# Tuning a minibinder against a DUF2487 domain

The target is a DUF2487 domain-containing protein from Bacillaceae.

Target sequence: MRFRTEDTDTYLQSRDYVDTAIVPLVKVSLTADIKSTIQATEFTTILSEEMERQFRGRVMLFPPFSYNDTESAEAKRERLQIWQTELGDAGFHYIVLLTSDANWKQDEQTLEPLQLVYVPSIALEYIEQKNRKKVMDDQMQQILPLITGLWQKKR

Starting binder sequence: SLSEDARYLLRLVKKASDGALAEEVVEAFEKLMRNPDGIFEFNRQARKEEALSSEAFRELVKDLLPAYVLGDREEMRRLVEEYARQ

Computed backbone of the complex, before any changes:
């Protein structure tokens, strides 16, 4: 399920099953790090789309949560708490924050019950187009058990 | 067709609560999930037949999806068998 008009009717008919939100966390930096930040955003975006494709029927991919270099960790957590409340009220009982920004790992426990999934970015521009699918598939194999484990904890 | 596959799976799951073979349910689910919209068509058919009123049925379908994604056919069979005992 994607956050787009063509999925709206399907979502409204499937709310009993669509209980998991994927929210990409993307950093916007307009400094000297701009290239590496854009590479990380592209990687995270493609990975989030593949995650939705694998778990289509139970997950909804949301627009990214964007932040810059100046926003404090506390301010970001407070904004995420607003998202947590809104998504929970809509029936998203599992909320996955997908990121390539390692700084989120430092205070990961403060994000609970939001679930952080961190994957180091890969600069896809240096990988031949024919090999990019295999690279992304290998990354998906690493995170699939983290997502399925989230659902298994509530058995 | 996609709708035929979804209706077939729904009939098998209803039959599973009466002791139907778990392997047939697993095979039908796998066939349906080859289409990326298969689960949504199944939900549409299940809603038309009011099957979504059952919490056990909803939980079975939600649990089959991750087992299918992991390729764990043994877990899929176990889930169907557990559902059939309810």

All structures and binding changes here are computed from a model of each variant's interface, and none is measured.

## 1. Position 66

Changing P to E at position 66 is expected to reduce affinity sharply. In the parent, the starting binder, P66 in helix 4 rests against target T148 and W151. The candidate cannot be placed reliably on the target, perhaps because a charged carboxylate is a poor substitute for a compact nonpolar ring beside tryptophan.

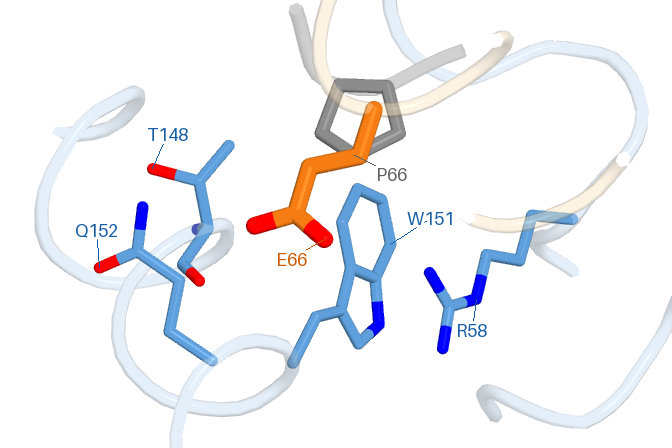
P to E at position 66 near target R58, T148, W151 and Q152, with the old side chain gray, the new one orange and target residues blue. Each close-up shows one of several predicted models, with close polar atoms joined by dashes; a bond that most other predictions lack is treated as absent in the text.

## 2. Position 58

R to P at position 58 is favored by the calculation and carried forward. This helix 4 residue trades contact with target D16 for packing against target Y17, whose aromatic ring is a natural partner for proline. Binder I39 also reaches Y17, and binder N43 gains hydrogen bonds to target S14 and the Q13 backbone. These gains appear to outweigh lost contacts from binder L52 and L65.

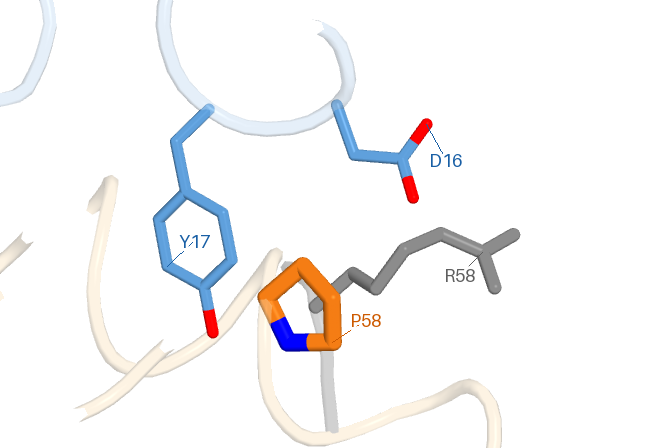
R to P at position 58, with target D16 and Y17.

## 3. Positions 36 and 39

With P to S at position 36 and I to T at position 39, predicted affinity is much lower. The parent's loop residue P36 only grazes target R56, while I39 in helix 3 lies against target Y17 and G57. No dependable binding arrangement emerges. Either a looser loop or added polarity at a packing site could be responsible.

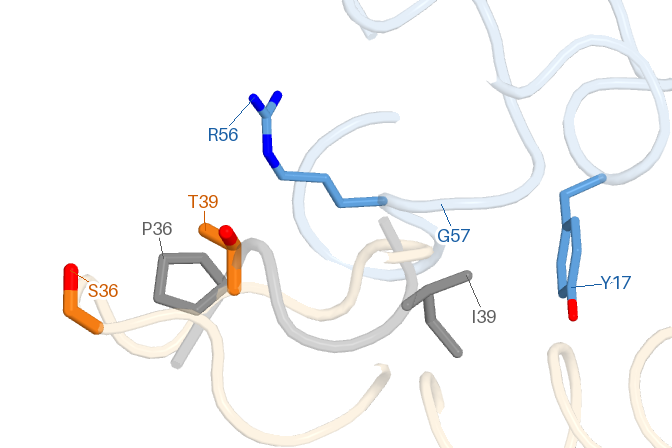
P to S at position 36 and I to T at position 39, overlaid on the parent's pose, with target Y17, R56 and G57.

## 4. Position 69

V to L at position 69 is expected to enhance affinity, and this candidate becomes the parent. The helix 4 side chain gives up target Q54 but keeps F55 and L144, a hydrophobic pair that the longer leucine may fit better. Binder L65 shifts from target F55 to R58 and W151, and binder R47 now meets target Q13.

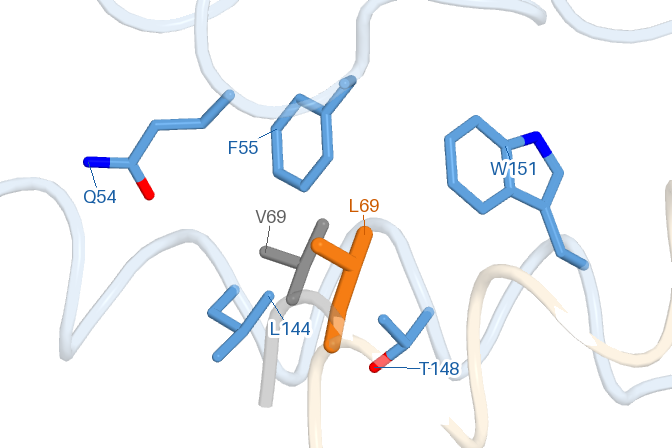
V to L at position 69, with target Q54, F55, L144, T148 and W151.

## 5. Positions 65 and 69

The combination of L to N at position 65 and L to V at position 69 is strongly disfavored by the calculation. Where L65 packs against target R58 and W151, the polar N65 merely brushes F55 and R58. V69 still reaches target F55 and L144, but binder I39 and F40 lose contacts. This candidate cannot separate the two mutations' effects.

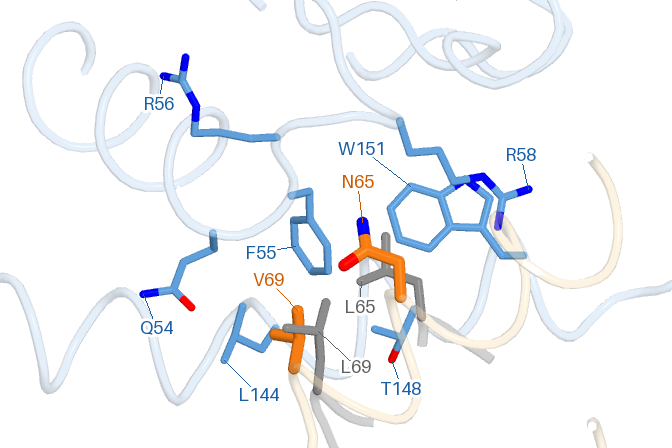
L to N at position 65 and L to V at position 69, with target residues including F55, R58, L144 and W151.

## 6. Positions 52 and 65

Predicted affinity is far lower after L to F at position 52 and L to M at position 65. The parent's L52, in a loop, lies at the fringe of target Y17, while L65 sits against target R58 and W151. Both replacements are hydrophobic, yet the candidate's placement is uncertain. Shape may matter at one or both sites.

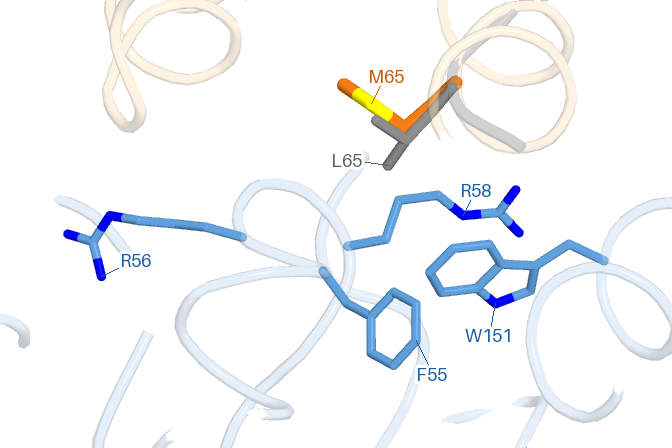
L to M at position 65, overlaid on the parent's pose, with target F55, R56, R58 and W151.

## 7. Position 70

L to M at position 70 is expected to reduce affinity. Methionine keeps this helix 4 position's contacts with target L144 and T148 and adds P145, while binder L69 gains T148. The contacts do not explain the decline, though branched leucine may fit more snugly than a flexible chain.

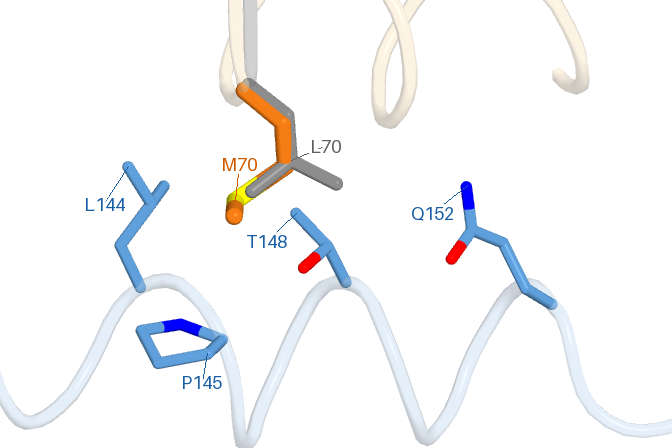
L to M at position 70, with target L144, P145, T148 and Q152.

## 8. Positions 47 and 58

Pairing R to L at position 47 with P to R at position 58 gives much lower predicted affinity. In helix 3, L47 still touches target Q13 but cannot donate arginine's hydrogen bond to its backbone. The binder's restored R58 only skims target D16 and Y17, and binder I39 and F40 lose packing. Either mutation could contribute.

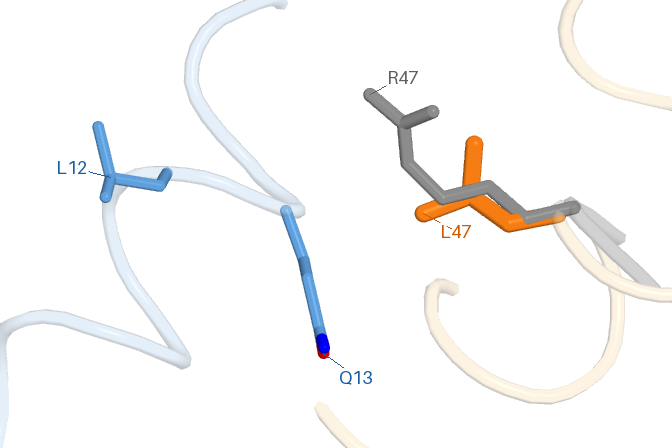
R to L at position 47, with target L12 and Q13.

## 9. Position 65

On its own, L to N at position 65 is heavily disfavored by the calculation. Asparagine leaves target R58 and W151 to pack against and hydrogen-bond with Y17, while binder P58 loses that tyrosine. The new bond apparently cannot replace leucine's nonpolar packing, so this mutation could suffice to explain candidate 5.

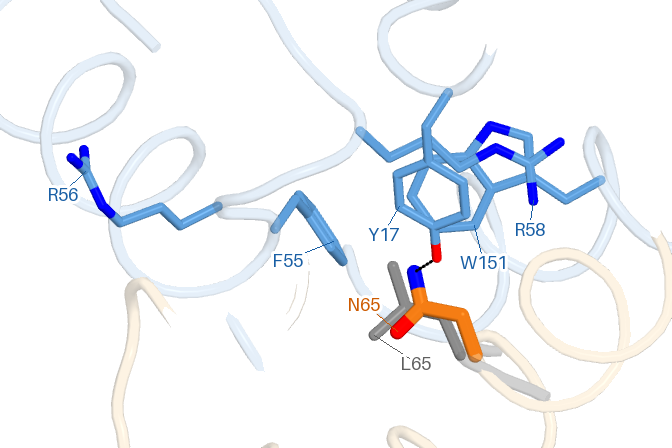
L to N at position 65, with target Y17, F55, R56, R58 and W151.

## 10. Position 47

Predicted affinity is lower with R to K at position 47. Lysine forms a salt bridge with target D16 but abandons both the packing and the backbone hydrogen bond at target Q13. Positive charge alone seems insufficient, and arginine's broad guanidinium group may suit this spot better.

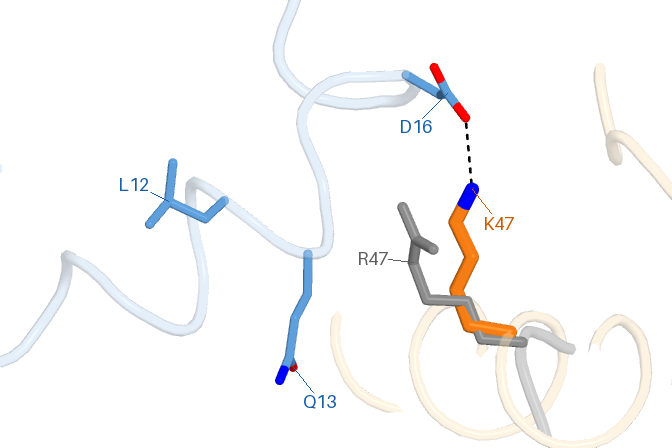
R to K at position 47, with target L12, Q13 and D16.

## 11. Position 37

D to S at position 37 is expected to reduce affinity substantially. The parent's D37 in helix 3 forms a salt bridge with target R56, whereas the short, neutral serine finds no lasting partner. Binder P58 and V61 also lose target Y17, suggesting that the effect spreads beyond one charge pair.

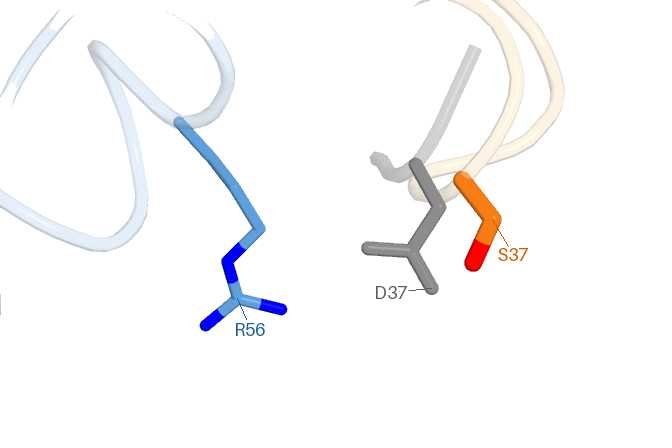
D to S at position 37, with target R56.

## 12. Positions 47 and 70

Together, R to H at position 47 and L to N at position 70 are strongly disfavored by the calculation. The parent uses these positions to engage target Q13 and the L144 and T148 patch, respectively. The candidate yields no trustworthy complex. Histidine's shorter reach and asparagine's polarity are both plausible causes.

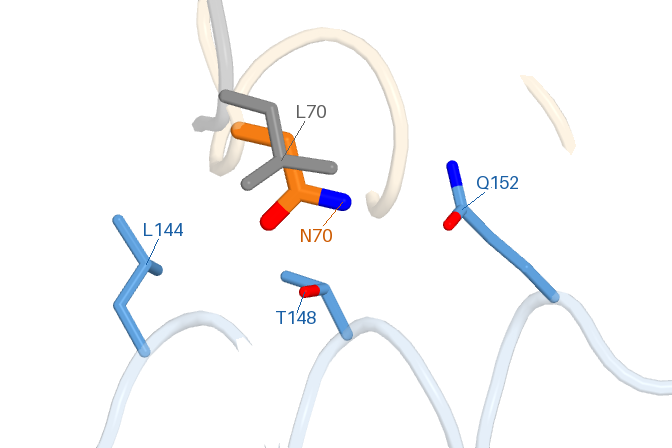
L to N at position 70, overlaid on the parent's pose, with target L144, T148 and Q152.

## 13. Positions 63 and 70

For D to K at position 63 with L to H at position 70, predicted affinity is far lower. Binder D63 in helix 4 lies just within reach of target R58, so lysine could introduce repulsion. Histidine puts a polar ring where leucine meets target L144 and T148. With the candidate's position unresolved, both explanations remain tentative.

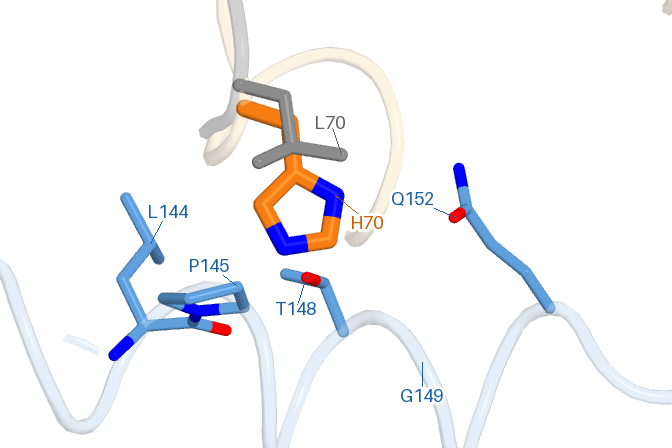
L to H at position 70, overlaid on the parent's pose, with target residues including L144, T148 and Q152.

## 14. Position 58

P to R at position 58 is expected to reduce affinity greatly. Arginine turns from target Y17 to D16, binder F40 loses target S14 and V18, and binder N43 loses its bond to the target Q13 backbone. As in candidate 2, proline seems to help seat neighboring helix 3. This reversal alone could account for candidate 8.

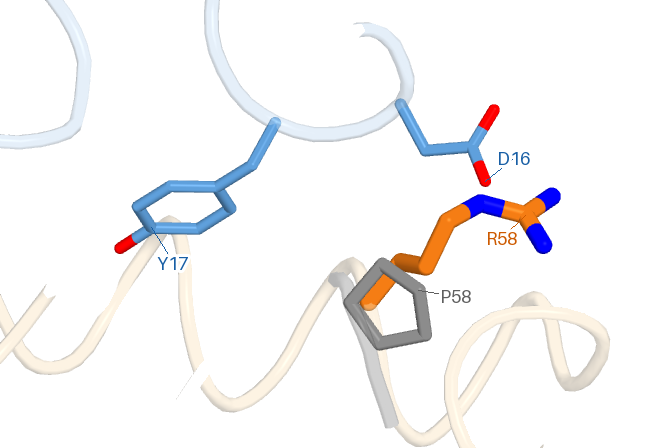
P to R at position 58, with target D16 and Y17.

## 15. Positions 42 and 82

F to L at position 42 with E to D at position 82 is favored by the calculation, and both are kept. F42 in helix 3 packs against target Y17, and E82 in helix 5 grazes target K154, but neither replacement holds a steady contact. Binder L69 gains target T148, while binder R47 loses its hydrogen bond to target Q13. These changes offer no clear explanation for the gain.

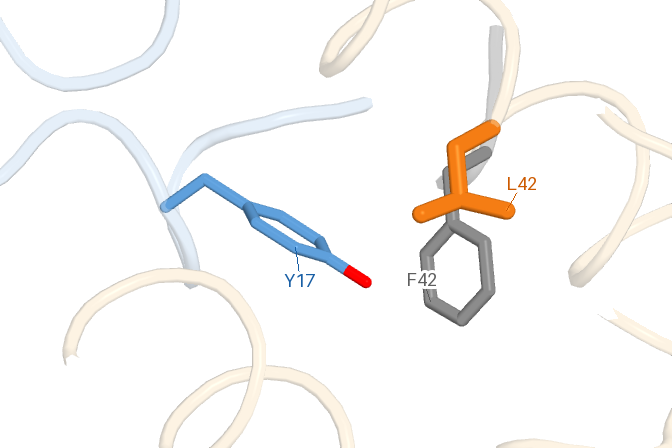
F to L at position 42, with target Y17.

## 16. Positions 43 and 63

Predicted affinity is higher with N to Y at position 43 and D to N at position 63, making this candidate the parent. In helix 3, tyrosine gives up asparagine's hydrogen bonds to target Q13 and S14, but packs against S14, Y17 and G57 and bonds to the G57 backbone. N63, like D63, only grazes target R58. The broad aromatic contact plausibly drives the gain, although it is not tested alone. Binder D37 loses its salt bridge to target R56, so that pair appears dispensable here.

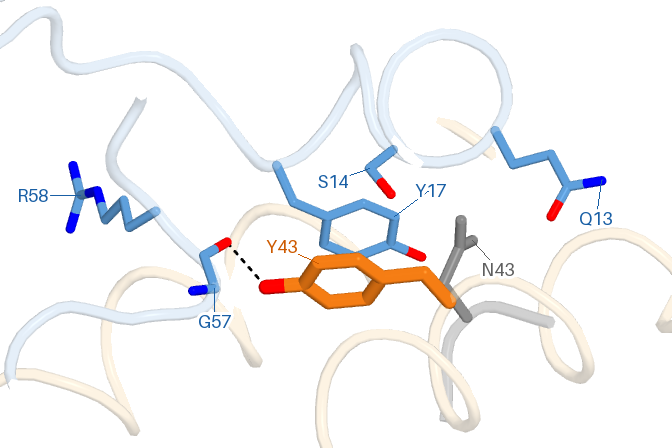
N to Y at position 43, with target Q13, S14, Y17, G57 and R58.

## 17. Positions 33 and 67

M to A at position 33 with A to K at position 67 is disfavored by the calculation. Both parent residues are marginal contacts. A33 in helix 2 gains a backbone hydrogen bond to target R56, and K67 in helix 4 bonds to target Q152, which binder P66 no longer touches. That lost packing, or the removal of methionine's bulk, may outweigh the new bonds.

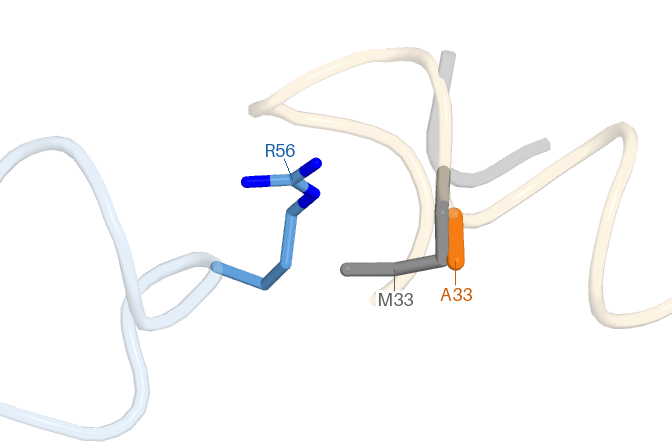
M to A at position 33, with target R56.

## The resulting binder

Candidate 16 is the best overall, with a confidently modelled interface and much higher predicted affinity than the start. It carries L42, Y43, P58, N63, L69 and D82.

Final sequence: SLSEDARYLLRLVKKASDGALAEEVVEAFEKLMRNPDGIFELYRQARKEEALSSEAFPELVKNLLPAYLLGDREEMRRLVEDYARQ

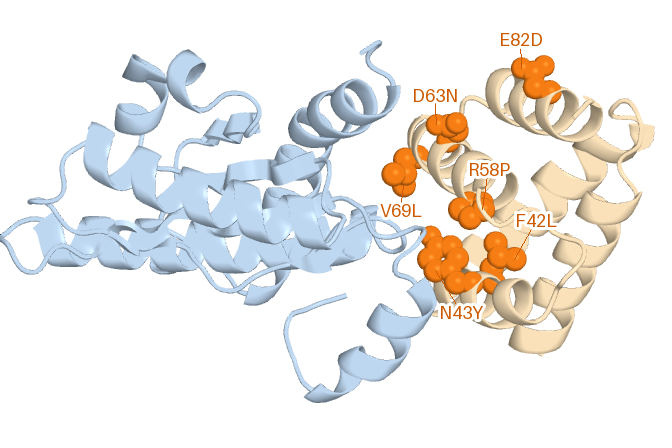
The final complex, with the target pale blue, the binder pale orange and side chains that differ from the start as orange spheres.

## What this target wants

The predictions favor close ring and nonpolar packing around target Y17, supplied by binder Y43, F57, P58 and V61. Binder I39 and F40 cover target G57, and R47 is preferred to lysine beside target Q13. Binder K62 pairs with target D19 and bonds to the R58 backbone, although K62, F40, F57 and V61 are never varied.

On the second patch, the predictions favor compact hydrophobic side chains: binder L65 and P66 against target W151, L69 against F55 and L144, and L70 against L144 and T148.

They disfavor polar or charged replacements on that patch, methionine at binder position 70, arginine at 58 and serine at 37. An added hydrogen bond or salt bridge is no assurance of higher predicted affinity, especially when it costs existing packing.